Interviewer: The target is an AlpA family transcriptional regulator from Actinoplanes: MDLSDVRIMGTAEIAALLNVTPARVSQIADSRKLDFPRPRWEIKAGRVWLAQDVEAWVAEHRPALAEEPEGS

The starting binder is a nanobody, numbered sequentially along its chain: EVQLVESGGGLVQPGGSLTLSCAASGSVSNILITAWYRQAPGKKRELVAGIYTDGRTFYMDSVKGRFTISRDNAKNSVYLQMNSLRAEDTAVYYCAALVLIGSTQVIYWGQGTLVTVSS

Co-folded model of the target and the binder:
Amino acid sequence: MDLSDVRIMGTAEIAALLNVTPARVSQIADSRKLDFPRPRWEIKAGRVWLAQDVEAWVAEHRPALAEEPEGS
Amino acid sequence: EVQLVESGGGLVQPGGSLTLSCAASGSVSNILITAWYRQAPGKKRELVAGIYTDGRTFYMDSVKGRFTISRDNAKNSVYLQMNSLRAEDTAVYYCAALVLIGSTQVIYWGQGTLVTVSS
């Protein structure tokens, strides 16, 4: 791994990846049932994830969710 | 802005140990990952070890079990404990920090510290 290869996501980036609202991202992240990855950082601007953790979750658990938009 | 100052390099014999230090200053709360890189003459710079702010670590395969990266939050410092040193570990070691500024990721580098492993 190289530091220049590290990609991160906040709530807005995850919402775009999953085609859902930011509010839905918060529900997903807080759900004990969905086993969404924990954020690696909590900074002033909010929770921050490694993109690879989110993408791995999508690939194994929710490929259809990531491809289908959801209403607000 | 983040400034990184390395120290602890020197000459050691094979099988010996050395501890490198990287002191960070400036906007240190924005650091996401601190890492050590090394570059031997005529070779590409390579990642040696890194540490996330939550304490998780990662290592290149050739140093696993011999090198340990750690951090001291009170001193804003990251350390590389190098044990069982070999001639192939000879390199200039650089501290690097991945920093988030707004939504932009920036890498800051130290000036490097020379480690020579020789009889």

Designer: Every structure and every effect on binding here is a computational prediction, not a measurement.

Interviewer: The first variant has T53S and Q105G. In CDR2, the binder's T53 packs against and hydrogen-bonds to target W41. In CDR3, Q105 hydrogen-bonds to the backbone of target V6 and rests on I8. Does the pair weaken binding?

Designer: No, predicted binding is stronger, and this becomes the current lead. S53 keeps the hydrogen bond without the packing, G105 only grazes target I8, and binder L100 leaves I8. These losses don't explain the gain, and neither substitution can be credited alone.

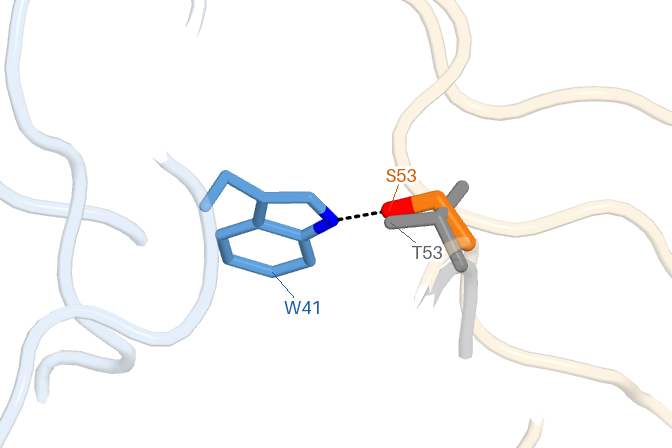
T53S beside target W41, with the old side chain gray, the new one orange and the target blue. Only one of the repeated predictions is pictured each time, with dashes for its possible hydrogen bonds; a bond that most other predictions lack is treated as absent in the text.

Interviewer: In CDR1, the binder's S29 only brushes target I43. Is binding lower or higher after S29D?

Designer: Higher, as modelled, so D29 joins the current lead. It forms a salt bridge with target K44, and binder S103 gains a hydrogen bond to target E13. Pairing opposite charges probably puts a nearly idle position to work.

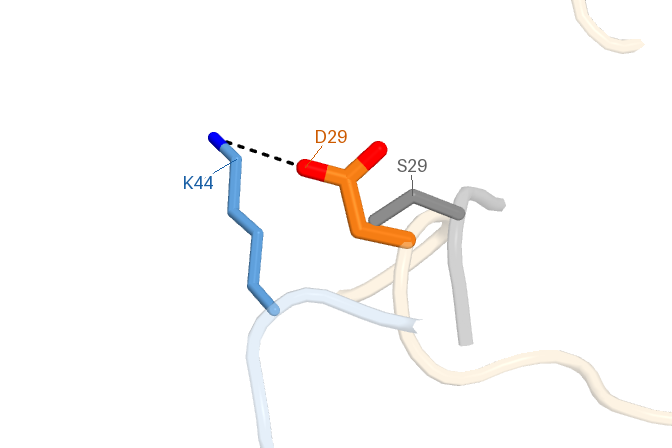
S29D beside target K44.

Interviewer: Its neighbor N30 also just brushes target I43. What does N30S do to affinity?

Designer: Nothing meaningful; predicted affinity holds steady, and the current lead keeps N30. Serine makes the same glancing contact, so neither small polar side chain seems to contribute much.

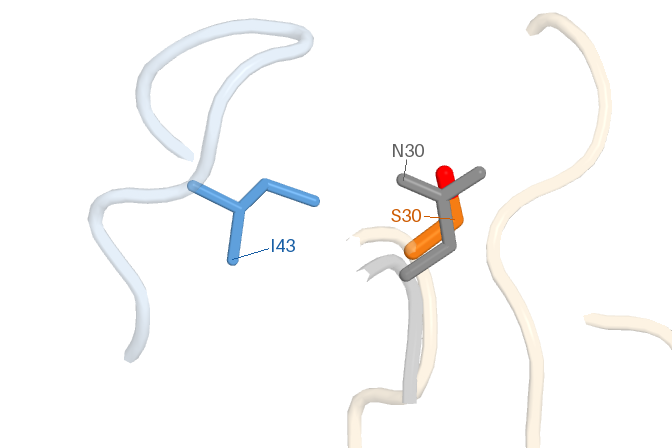
N30S beside target I43.

Interviewer: In CDR3, the binder's L100 now rests against target I43. Is L100I harmful or helpful?

Designer: Harmful, by the prediction, so L100 stays. Isoleucine lies against target I8 and V48 instead. It is similarly hydrophobic but branches closer to the backbone, a shape that may suit this spot less well.

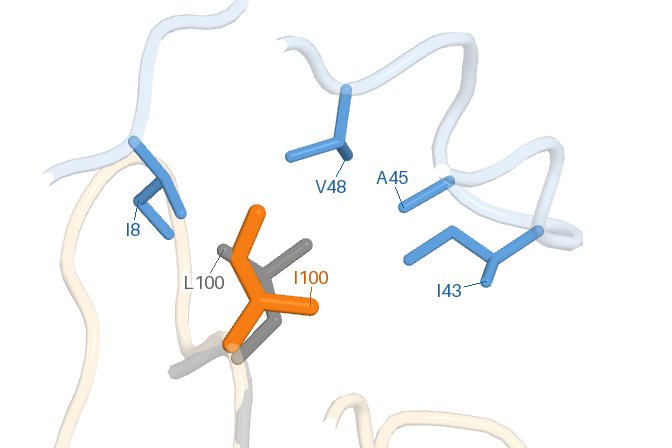
L100I among target I8, I43, A45 and V48.

Interviewer: The binder's D29 has that salt bridge to target K44. Does D29I make a weaker binder?

Designer: Yes, it is predicted to be weaker, and D29 stays. Isoleucine packs against K44 but cannot pair with its charge. With aspartate ahead of both serine and isoleucine, charge looks like the useful feature.

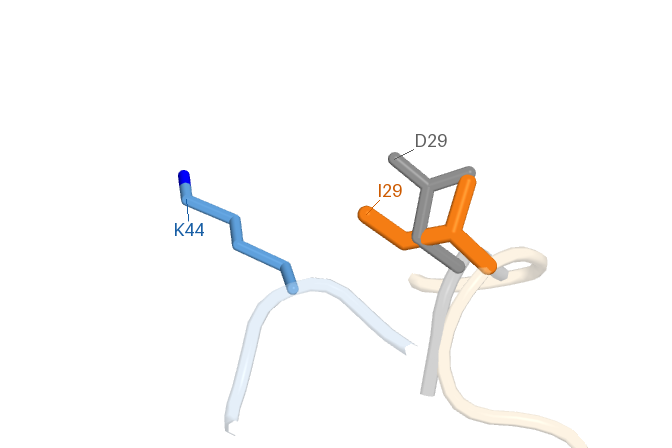
D29I beside target K44.

Interviewer: The binder's G105 hardly reaches target I8. Is binding lower or higher after G105L?

Designer: Lower in the model, so glycine remains. Leucine packs against target V6 and I8, and binder L100 returns to I8. However, the binder loses L32's packing with target I8, I33's with W41 and S103's hydrogen bond to E13. Bulk here seems to unsettle contacts elsewhere.

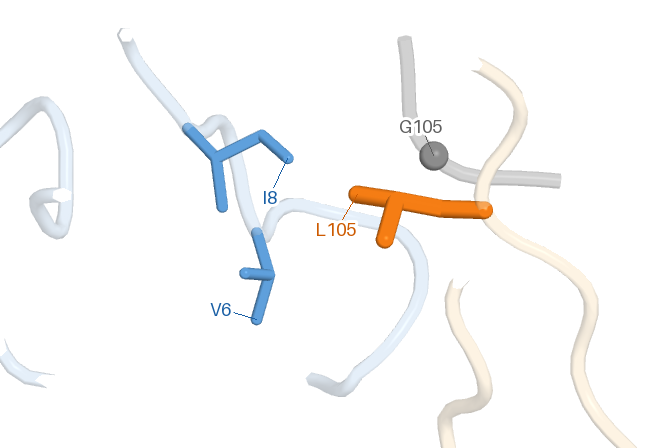
G105L beside target V6 and I8.

Interviewer: Further along CDR3, I107 lies against L3 and S4 in a target helix. What does I107S do to affinity?

Designer: It lowers the computed affinity, so I107 is kept. Serine scarcely reaches either residue, while binder Y37 stops packing against target D2 and binder S53 loses its hydrogen bond to W41. A small polar group probably cannot replace the hydrophobic cover over target L3.

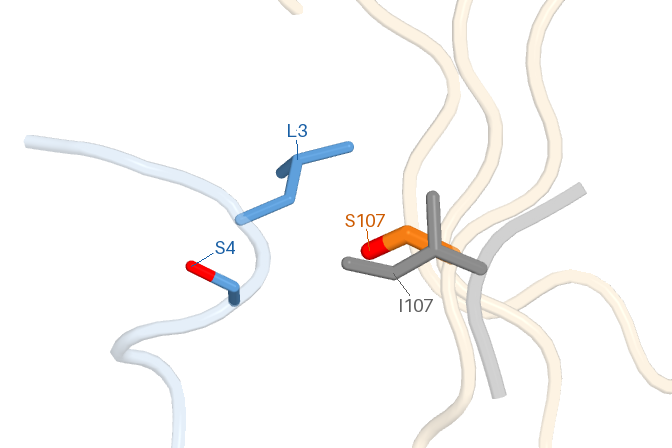
I107S beside target L3 and S4.

Interviewer: In CDR2, the binder's R56 sits near target R40, another positive charge, and F58 leans on target M1. Is R56S with F58H harmful or helpful?

Designer: Neither, apparently: predicted binding is about the same, and the current lead stands. S56 hydrogen-bonds to R40 and binder D54 gains a salt bridge to it, but H58 has no lasting target contact. Relief of repulsion may offset the lost packing, though this variant can't separate the two.

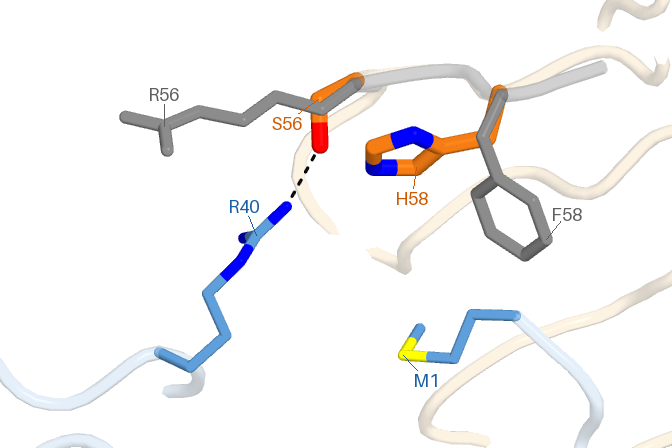
R56S and F58H with target M1 and R40.

Interviewer: In CDR1, the binder's L32 packs against target I8 and W41 and makes a backbone hydrogen bond to W41. Binder I107 covers target L3 and S4. Does L32Y with I107L weaken binding?

Designer: Yes, predicted binding is far weaker, and neither is kept. The binder cannot be placed reliably, so there are no new contacts to interpret. Tyrosine may be too large for the site, but either substitution could be responsible.

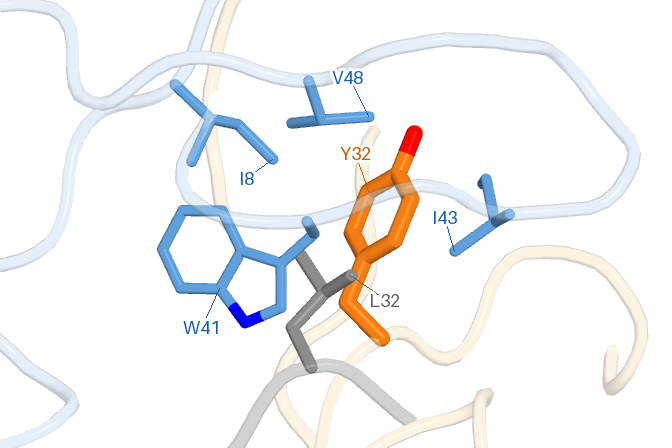
L32Y among target I8, W41, I43 and V48.

Interviewer: In CDR3, L98 sits against target L3 and V6. Is binding lower or higher after L98R?

Designer: Much lower, as computed, so L98 stays. Arginine hydrogen-bonds to the backbone of both residues in place of the packing, and binder S103 loses its bond to target E13. The new bonds probably can't repay the cost of putting a charge in a hydrophobic patch.

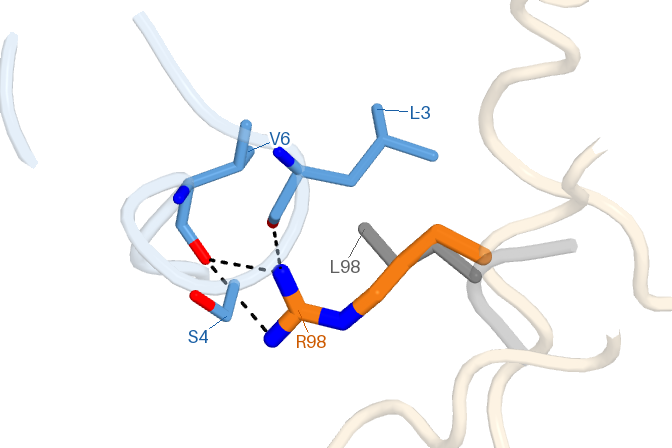
L98R beside target L3, S4 and V6.

Interviewer: The binder's A35 touches target L3, and L98 touches both L3 and V6. What does A35M with L98V do to affinity?

Designer: It sharply lowers the predicted affinity, and both are dropped. No dependable binding arrangement emerges. Methionine might crowd target L3, or valine might fall short of it, but their effects can't be told apart.

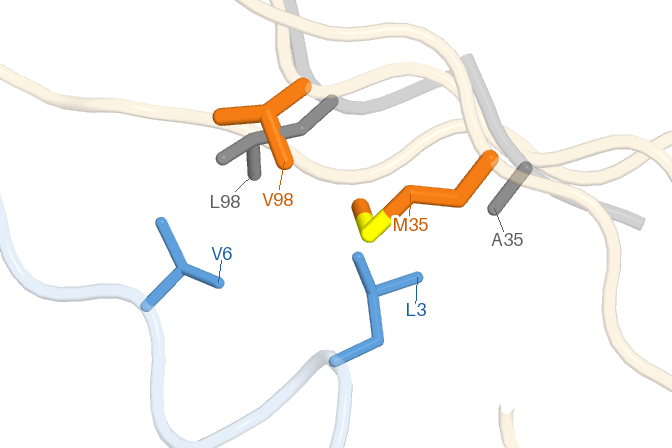
L98V and A35M with target L3 and V6.

Interviewer: The binder's S53 hydrogen-bonds to target W41, and L100 rests on target I43. Is S53I with L100V harmful or helpful?

Designer: Harmful, the model suggests, so the current lead is unchanged. I53 trades the hydrogen bond for packing against W41, V100 contacts target I8 and I43, and binder Y52 comes off target R40. Valine branches early, as isoleucine does in L100I, but S53I may share the blame.

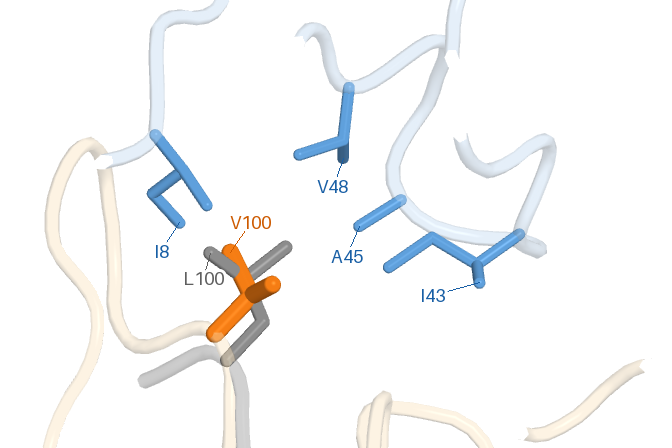
L100V among target I8, I43, A45 and V48.

Interviewer: In the current lead, D54 only skims target R40. Does D54K make a weaker binder?

Designer: No, predicted binding is essentially unchanged, and D54 stays. Lysine just grazes target R40, W41 and E42. Binder Y52 shifts its packing from target R40 to M1, and binder S53 loses its bond to W41. Position 54 is probably too loosely engaged in this design for charge reversal to matter.

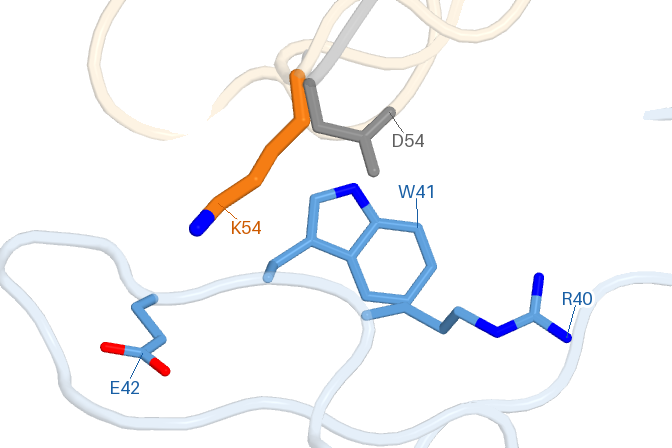
D54K beside target R40, W41 and E42.

Interviewer: In CDR3, S103 hydrogen-bonds to E13 on a target helix. Is binding lower or higher after S103W?

Designer: Far lower in the prediction, so serine remains. Tryptophan gives up that bond and spreads over target G10, A45 and V48, while binder L100 picks up target I8. The large ring may shift the loop, and its packing apparently doesn't compensate for the lost polar contact.

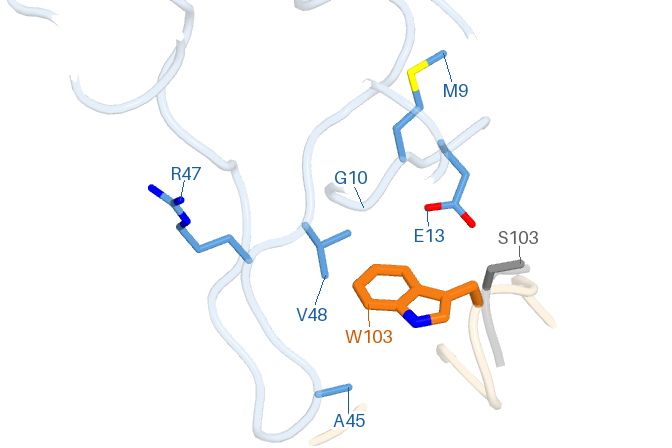
S103W among target G10, E13, A45 and V48.

Interviewer: Back at the binder's G105, with its faint touch on target I8, what does G105K do to affinity?

Designer: It greatly lowers the modelled affinity, and G105 stays. Lysine hydrogen-bonds to the backbone of target V6 and packs against I8, as the original glutamine does. Binder Y52, D54 and L100 gain packing with target L50, R40 and I8 respectively, but S103 loses its bond to target E13. That bond is also missing with glutamine or leucine here, which suggests that glycine permits a loop shape that long side chains hinder.

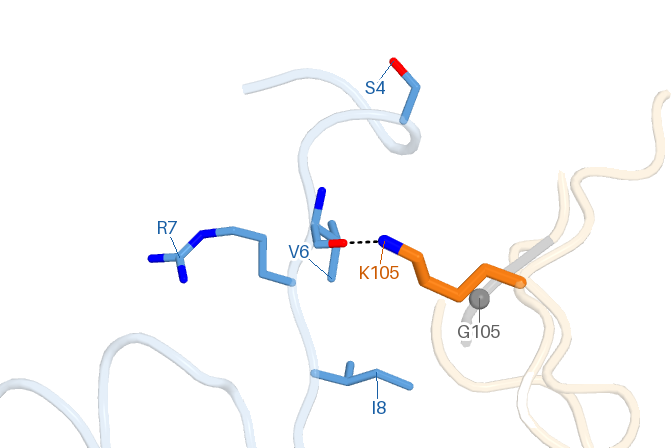
G105K beside target S4, V6, R7 and I8.

Interviewer: The binder's L32 contacts target I8 and W41, while I33 lies against target L3, V6 and W41. Is L32Y with I33M harmful or helpful?

Designer: Very harmful, according to the prediction, so neither is carried forward. The binder's placement is too uncertain to give contacts. Both variants containing L32Y behave this way, which casts suspicion on tyrosine without isolating it.

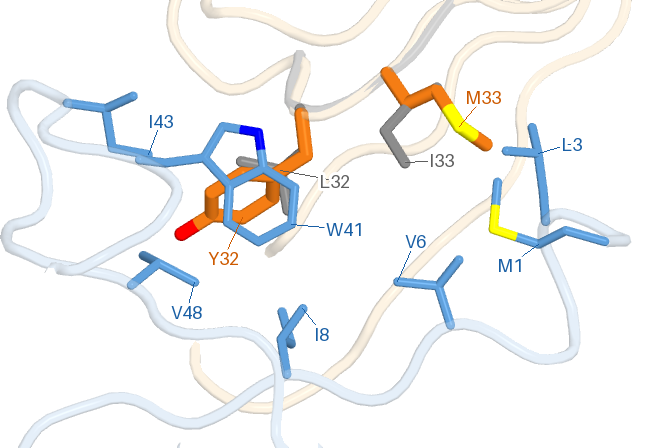
L32Y and I33M laid onto the earlier design's pose, with target L3, V6, I8 and W41.

Interviewer: The binder's R56 still sits close to the positive charge of target R40. Does R56A weaken binding?

Designer: No, binding is predicted to be stronger, and A56 enters the current lead. Alanine hardly meets R40, but binder D54 forms a salt bridge with it. Binder D29 adds packing against target K44, and S53 loses its bond to target W41. Removing the arginine probably relieves repulsion and frees D54 to pair with R40. The same bridge appears with R56S and F58H, where losing F58 may cancel the benefit.

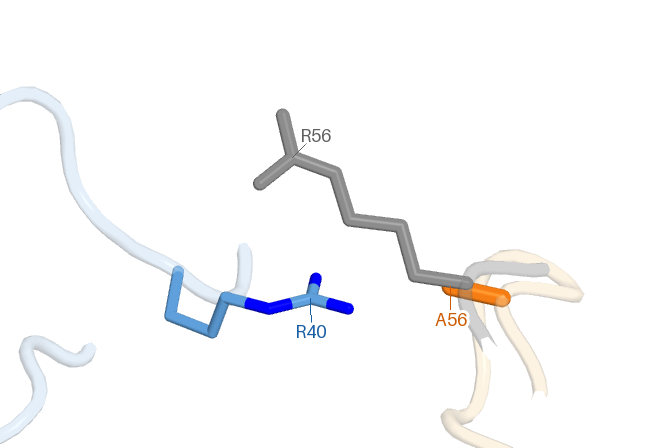
R56A beside target R40.

Interviewer: The binder's L32 retains its packing against target I8 and W41 and its backbone bond to W41. Is binding lower or higher after L32V?

Designer: Much lower, as modelled, so L32 stays. Valine keeps only the W41 packing. Binder D29 loses its hold on target K44, and Y52 moves from target R40 to L50, while binder I33 and L100 gain target V6 and I8 respectively. Leucine's reach seems necessary to span I8 and W41 and seat CDR1.

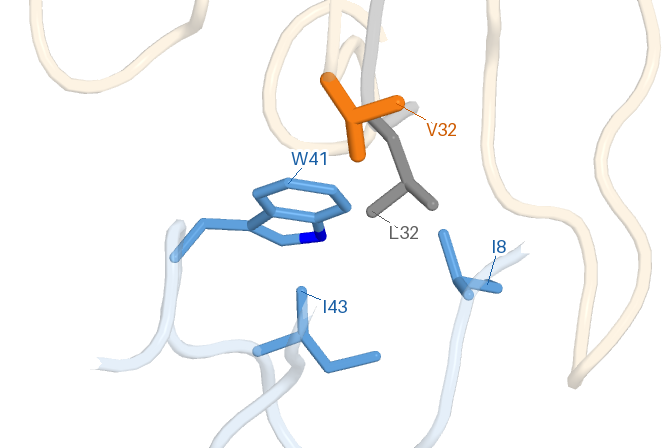
L32V beside target I8, W41 and I43.

Interviewer: Which design comes out best overall?

Designer: The one carrying S29D, T53S, R56A and Q105G. Its predicted binding is far better than the starting design's, and its interface is modelled with confidence. Its sequence is: EVQLVESGGGLVQPGGSLTLSCAASGSVDNILITAWYRQAPGKKRELVAGIYSDGATFYMDSVKGRFTISRDNAKNSVYLQMNSLRAEDTAVYYCAALVLIGSTGVIYWGQGTLVTVSS

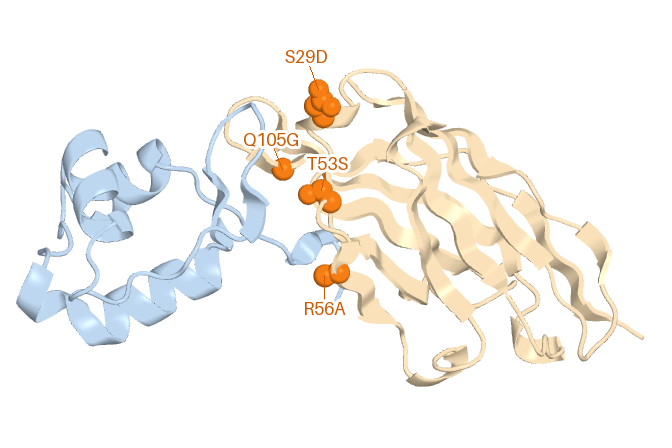
The whole final complex, with the target pale blue, the binder pale orange and the side chains that differ from the start as orange spheres.

Interviewer: What does this target want from a binder?

Designer: The predictions favor a closely fitted hydrophobic center. Binder I33, A35, Y37, L98 and I107 surround target L3, with the framework residue Y37 also hydrogen-bonding to target D2 and the L3 backbone. Binder L32, I33 and Y52 meet target W41, L100 rests on target I43, and F58 covers target M1. Leucine is preferred at binder positions 32, 98 and 100, and isoleucine at 107.

Around that center, they favor complementary polar groups: aspartate at 29 for target K44, serine at 103 for target E13, and a small neutral residue at 56 so that binder D54 can pair with target R40. Binder position 30 tolerates serine, and the hydrogen bond from 53 appears dispensable.

They argue against shortening the binder's side chains at 32 or 107, putting a positive charge at 98 or keeping one at 56, and adding bulk at 103 or at 105, where glycine fares best. Extra contacts tend not to help predicted binding when they come at the expense of existing ones.